Side-chain swaps in an antibody Fv modelled against a RusA-like resolvase

The target was a RusA-like resolvase from Actinoplanes, possibly a single domain of it: MTAATGTRTWVLRFPAPAEWLSANKRYKRRPDVAIRAWRQATALHARSAQLPRDLQQISVYATLHFTNDRRRDAHNYMAVVKCCVDGLVDYGLIPDDRREHLLWTAITEGDKVPAGPLKALGEIELRIVAEAS

The starting binder was an Fv with a heavy chain (HC) and a light chain (LC): VH: EVQLQQSGVELVRAGSSVKMSCKASGYTFTSYAINWVKQRPGQGLEWIGYNRPGTDSTTYNEKFKGKTTLTVDKSSNTAYMQLRSLTSEDSAVYFCARVLETSSGGLMEYWGQGTTLTVSS VL: DIQMTQIPSSLSASLGDRVSISCRASQDIDLLLNWYQQKPDGTIKLLIYFASMLVSGVPSRFSGSGSGTDYSLTISNLEQEDIATYFCQQFDANPFTFGGGTKLEIK

Backbone model:
Amino acid sequence: MTAATGTRTWVLRFPAPAEWLSANKRYKRRPDVAIRAWRQATALHARSAQLPRDLQQISVYATLHFTNDRRRDAHNYMAVVKCCVDGLVDYGLIPDDRREHLLWTAITEGDKVPAGPLKALGEIELRIVAEAS
Amino acid sequence: EVQLQQSGVELVRAGSSVKMSCKASGYTFTSYAINWVKQRPGQGLEWIGYNRPGTDSTTYNEKFKGKTTLTVDKSSNTAYMQLRSLTSEDSAVYFCARVLETSSGGLMEYWGQGTTLTVSS
Amino acid sequence: DIQMTQIPSSLSASLGDRVSISCRASQDIDLLLNWYQQKPDGTIKLLIYFASMLVSGVPSRFSGSGSGTDYSLTISNLEQEDIATYFCQQFDANPFTFGGGTKLEIK
């Protein structure tokens, strides 16, 4: 856990646990397996990192690290960020994701990461910022 | 490509000390903890501790705290484990292992090949 | 310390079989459990983390399940390369502790 007086920041960076969820794709069925995987992985990474609980206000800045140079519009992947925020709520970082508790979400694309010998799905970095009250 | 290259076989006398190395490459050394794990022949695995090179902070299994010192050299991307006051119970293979993600210590994704230590009386 | 009890200690099975390995923690570890494979040459790989999440590149015939104190690793459709010793490990509490291992042989 990383903390400073006043504004406090934590970083979670972990492999994508499932396929990336994109607004540009049409799903024949609900992508509920991937949604659960992103949500659960985020909660478990928060627990293993021993993030605090019961914060009142945070902002979340997501960086997506894909394995290839395909042109992407990062904001089309906000469903992933939503799943990750749901995981942080499940963990108990904040009471819920209403505007009084979740001030900002942002999404950007970062540097690509190698795919490895088998196709890896990439990584996500969540920078979590708590405002001083 | 993440790689952890461990130092070679060690044969040492009881009562002495040894320092073994784990050279890391293929990633940002200061971002990920390095764990150390002991395996005696025919026995299971014991976690010794981990070091976070970015802060040079160390977390030990209490069982090993008086026996071991975990350090890093950031300029050479190398983690070290020193064992002191060696006995035959220290004869084992010792692994270093890098964590999967940056914020926790116990999720060991990449493992070195192991260093075999034999302590003679 | 959290004791990890792993059963069986050894297992002999045929190619194509489905096998399961049990790991029980002495207290609730809330899915903070990993599975490792150690090949006969001594090399170690992470297979599964958080009880059920498959490491990228690990064959899908490996799966993990469980919660609370009781966890299992299942290997379906055994292949020759699966000859190894398998270890569970909790990382909920210091010291992180391992099960005693399960040596898998193909007959």

Residues are numbered sequentially along each chain, not by an antibody scheme, and those without an HC or LC label belong to the target. All structures and binding effects here were computed, and would need confirming by experiment.

The starting site centred on a target helix. LC L31, F50 and M53 covered its Q40, A41, L44, H45 and S48, while LC D30 and D92 formed salt bridges with R47. CDR-H3 reached H45, S48 and A49, along with F14 and P15 on a nearby strand. Each variant was built on, and compared with, the best design so far, called the incumbent.

The first variant combined HC G105L, at a position with no steady target contact, and LC L32I, where leucine lay against R47. It showed much poorer predicted binding and had no reliable pose. Losing a flexible glycine or branching the side chain near R47 may have disturbed the fit, but the effects could not be separated.

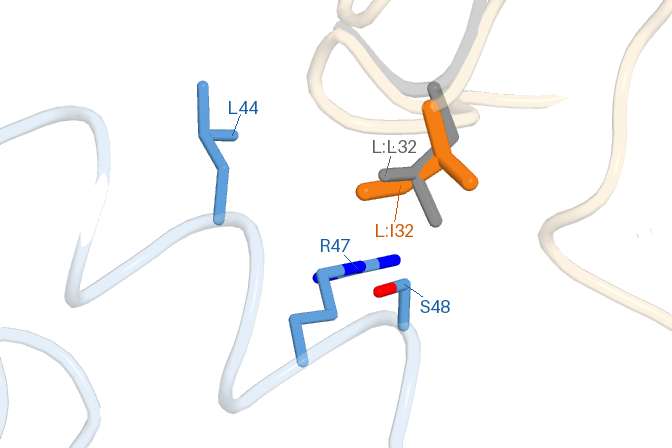
LC L32I beside L44, R47 and S48, with the old side chain gray, the new one orange and target residues blue. Each close-up shows one of several predicted models, with close polar atoms joined by dashes; only those that persist from model to model count as bonds in the text.

HC E101Y replaced a glutamate that touched F14 and H45 and hydrogen-bonded to S48, and LC D92Q replaced an aspartate paired with R47. Together they were expected to lower affinity sharply. No dependable complex emerged. Glutamine cannot form a salt bridge, and tyrosine may have been too bulky.

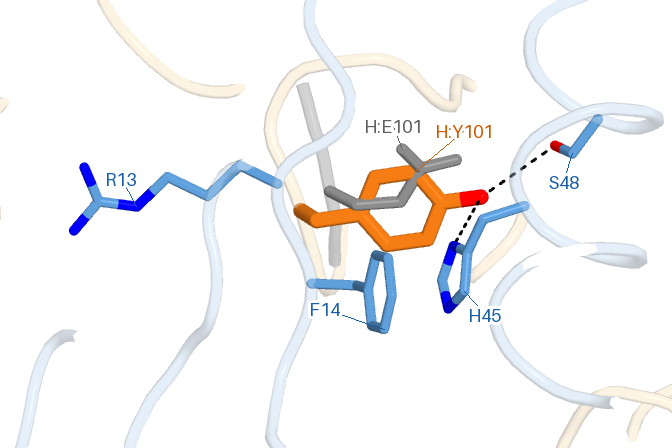
HC E101Y with R13, F14, H45 and S48.

HC P53I, at a CDR-H2 position without steady contact, was then tried with HC G105L and LC L32I, the last again altering a neighbour of R47. This binder was predicted to be far looser than the incumbent. Its placement was uncertain, so the added swap had not rescued the earlier pair.

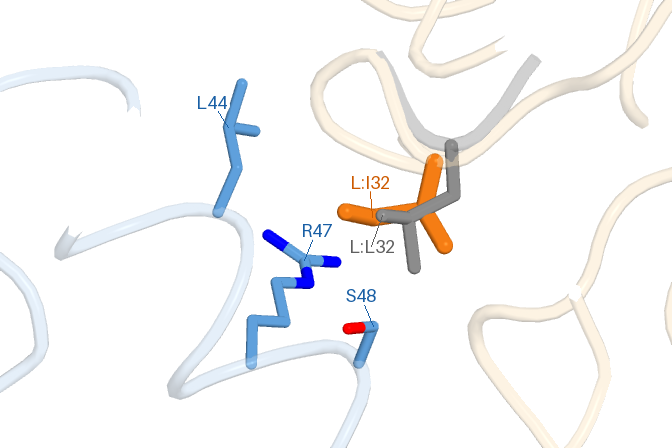
LC L32I with L44, R47 and S48.

HC S103W enlarged a serine resting on A49, while LC D92Q again removed a charge facing R47. With these in the binder, computed affinity fell steeply and the pose was unresolved. Tryptophan may have crowded the site, although the lost salt bridge was an equally plausible cause.

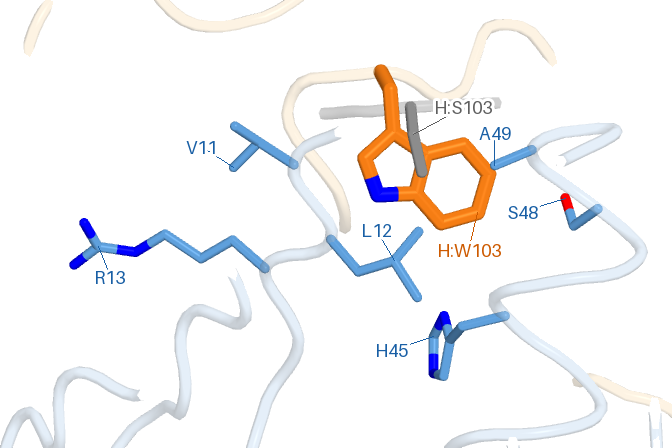
HC S103W among V11, L12, R13, H45, S48 and A49.

LC L31H and LC M53V changed the residues lying on L44 and on Q40 and A41, respectively. Modelled binding moved far downward, with no trustworthy pose. A polar histidine may have been a poor partner for L44, and valine has less reach than methionine.

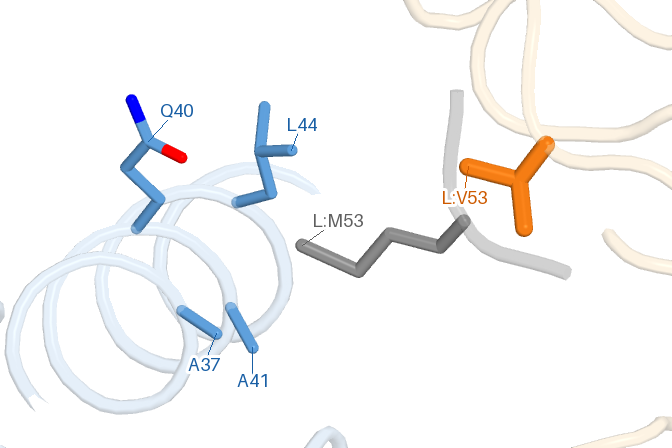
LC M53V near A37, Q40, A41 and L44.

HC S103A trimmed the serine at A49, and LC F50I replaced the ring spanning L44, H45 and S48. The pair rendered the binder much less adherent in the prediction, and it could not be placed with confidence. Isoleucine probably could not reproduce the broad face of phenylalanine, though the missing serine hydroxyl may also have mattered.

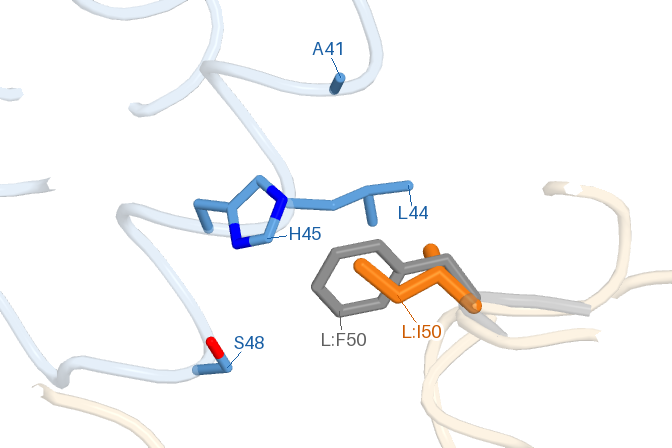
LC F50I, laid onto the earlier design's pose, with A41, L44, H45 and S48.

HC S103N and LC F50M revisited those positions, joined by LC F91V, whose original ring only grazed S48. The variant showed far weaker predicted binding and no settled pose. Both discarded rings had been near the helix, suggesting that hydrophobic character alone might not substitute for their shape.

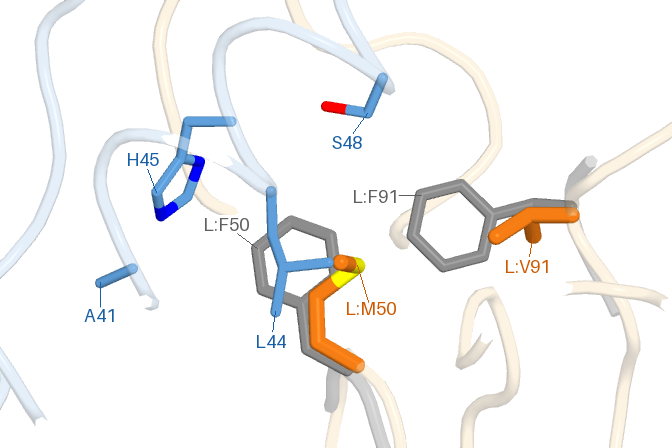
LC F50M and F91V, laid onto the earlier design's pose, with A41, L44, H45 and S48.

HC E109F replaced a glutamate with no steady contact and was paired with LC L32I at the R47 contact. These swaps were expected to raise affinity, and the variant became the incumbent. HC F109 packed against L118 in a target loop, while LC I32 touched S48 as well as R47. The new hydrophobic contact offered a likely explanation, though neither swap was tested alone. LC L32I was evidently acceptable in this company.

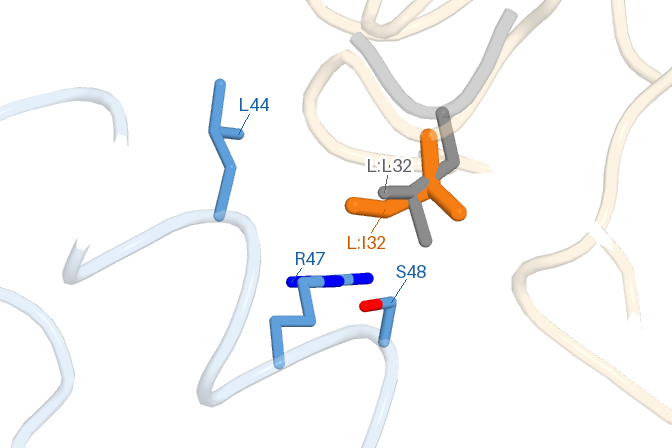
LC L32I against L44, R47 and S48.

HC S104N, LC L31P and LC F50L altered the residue on S48, the residue on L44 and the ring across the helix, respectively. The binder was predicted to be much looser than the incumbent, and its pose was unreliable. Proline may have distorted CDR-L1, and another non-aromatic residue had taken the place of LC F50.

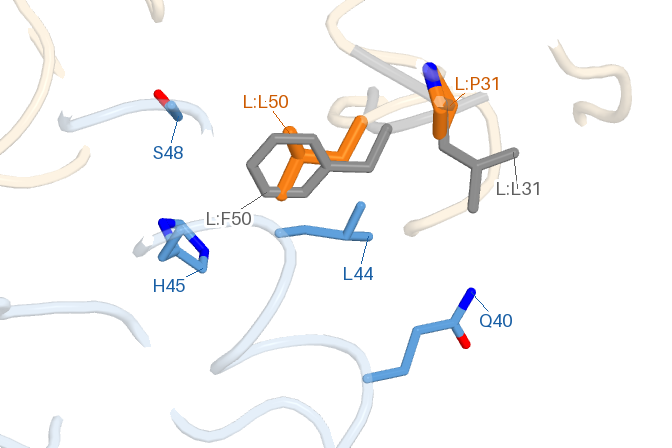
LC F50L and L31P with Q40, L44, H45 and S48.

HC E101A shortened a glutamate that now lay on H45, and HC T102R lengthened a threonine that brushed R13. When these were introduced, computed affinity rose greatly, and both were carried forward. HC A101 settled on F14. HC R102 packed along R13 despite their like charges, made a backbone-to-backbone hydrogen bond with it, and formed a salt bridge with E123. HC S103 also bonded to the R13 backbone, while HC S104 left S48. The small alanine may have let the loop approach and pair with the strand, which would fit the earlier result with tyrosine.

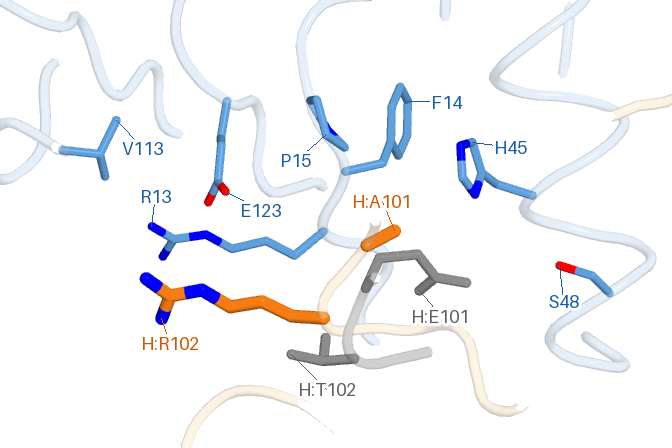
HC E101A and T102R with R13, F14, P15, H45, S48, V113 and E123.

HC R102D reversed the charge beside R13 and E123, and LC M53Q put an amide at the contact with Q40 and A41. Modelled binding moved neither clearly up nor down, so the incumbent stayed. HC D102 and LC Q53 only skimmed R13 and Q40, respectively, but HC S104 gained hydrogen bonds to H45 and S48, and HC F109 reached P117. These gains may have offset the losses; the arginine did not appear indispensable.

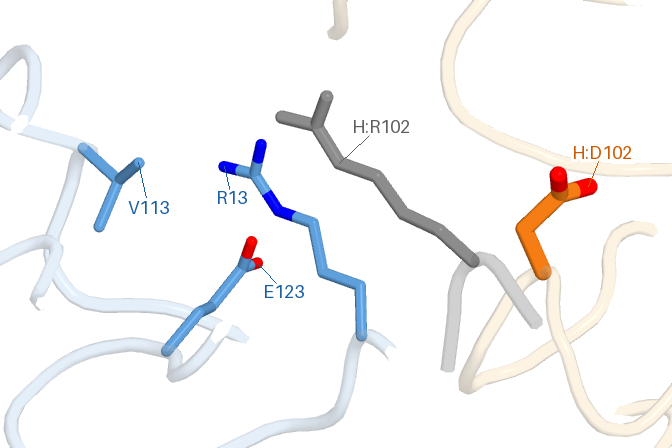
HC R102D with R13, V113 and E123.

HC P53I and HC G105L, both at positions lacking steady contact, were next combined with LC M53Q at Q40 and A41. They made the binder more adherent in the prediction, and all were retained. Neither HC replacement touched the target steadily, and LC Q53 barely met Q40. The gains lay elsewhere: HC S103 on R13, HC F109 on P117 and LC Y49 on L118. The effect was presumably indirect. Both HC swaps had featured in a much weaker variant, so their value seemed to depend on the surrounding sequence.

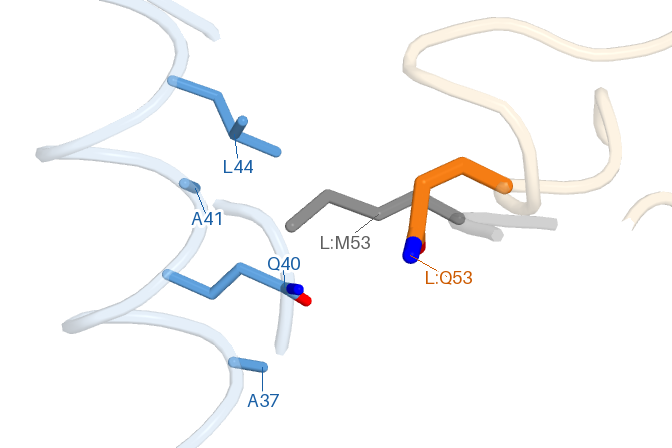
LC M53Q with A37, Q40, A41 and L44.

LC Y49W and LC S56V enlarged residues touching L118, and LC F91K replaced a ring now resting on S48. This variant showed much poorer predicted binding, without a credible pose. The larger side chains may have crowded L118, or lysine may have been unfavorable in a packed position near R47.

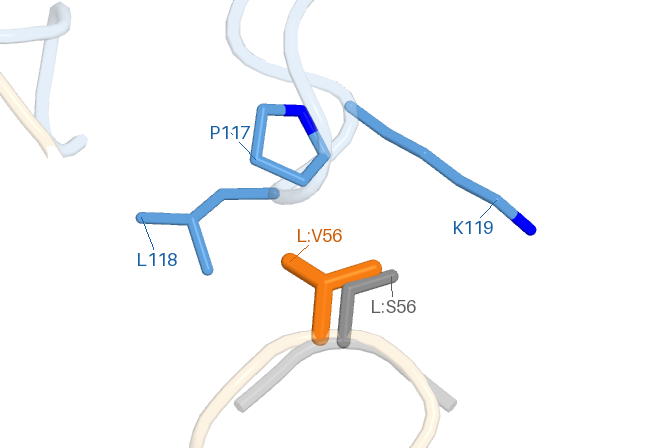
LC S56V, laid onto the earlier design's pose, with P117, L118 and K119.

HC A33V and HC T55Q changed CDR-H1 and CDR-H2 residues with no steady target contact. They were expected to raise affinity and entered the incumbent. Neither gained a contact of its own, but HC L105 now packed on A49 and Q50, and LC N94 hydrogen-bonded to Q50, while HC S103 lost its packing on R13. The loops may have shifted, although the contacts did not reveal how.

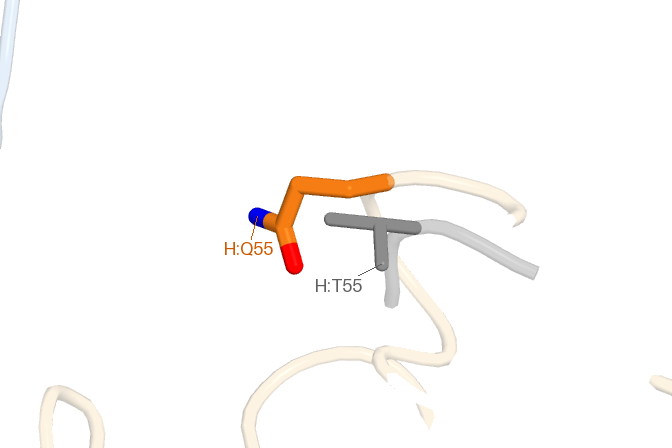
HC T55Q, with no target residue close enough to be drawn.

HC L100Y replaced a leucine by then lying on L118, and LC N94K replaced the asparagine bonded to Q50. The binder was predicted to be far looser than the incumbent, which was kept. HC Y100 lay on P15 instead, and LC K94 had no steady partner. HC L105 also lost A49 and Q50, and LC Y49 lost L118, suggesting that the longer side chains had unseated both ends of the interface.

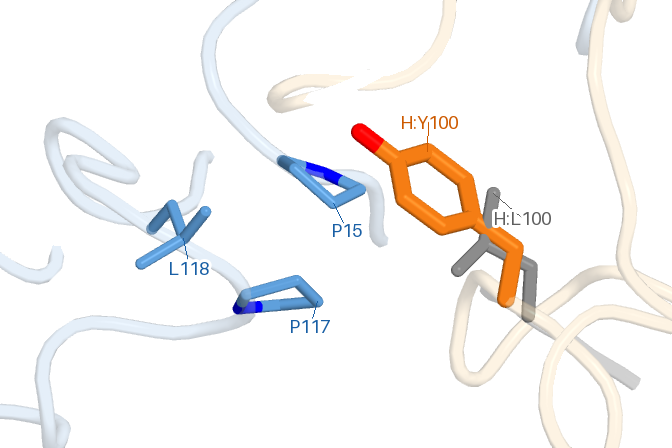
HC L100Y with P15, P117 and L118.

The best design carried HC A33V, P53I, T55Q, E101A, T102R, G105L and E109F, with LC L32I and M53Q. It had a confidently modelled interface and was predicted to bind far better than the start.

Its sequence was: VH: EVQLQQSGVELVRAGSSVKMSCKASGYTFTSYVINWVKQRPGQGLEWIGYNRIGQDSTTYNEKFKGKTTLTVDKSSNTAYMQLRSLTSEDSAVYFCARVLARSSLGLMFYWGQGTTLTVSS VL: DIQMTQIPSSLSASLGDRVSISCRASQDIDLILNWYQQKPDGTIKLLIYFASQLVSGVPSRFSGSGSGTDYSLTISNLEQEDIATYFCQQFDANPFTFGGGTKLEIK

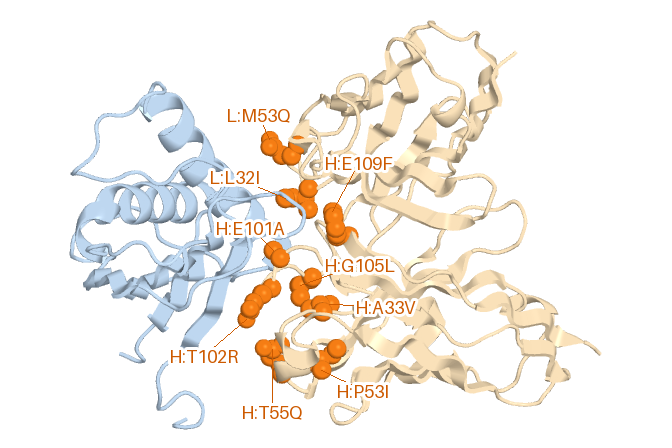
The whole final complex, with the target pale blue, the binder pale orange and side chains differing from the start as orange spheres.

On the target helix, the predictions favored acidic LC D30 and D92 at R47, aliphatic LC L31 and I32 against L44, and aromatic LC F50 and F91 over L44, H45 and S48. At the strand, they favored a small HC A101 on F14, with HC R102 and S103 bonding to the R13 backbone. That pairing persisted in the best design, whereas the E123 salt bridge did not. The P117 and L118 loop suited hydrophobic or aromatic cover from HC L100, F109 and Y110 and LC Y49, with the small LC S56 alongside. At the end of the helix, HC L105 covered A49 and Q50, and the amide of LC N94 bonded to Q50.

The predictions disfavored variants that removed the LC F50 ring or the LC D92 charge, replaced LC L31 or HC S103, put large aromatics at HC 100 or 101, added bulk around L118, or introduced lysine at LC 91 or 94. Because every swap was made alongside others, these preferences applied most securely to the combinations tested.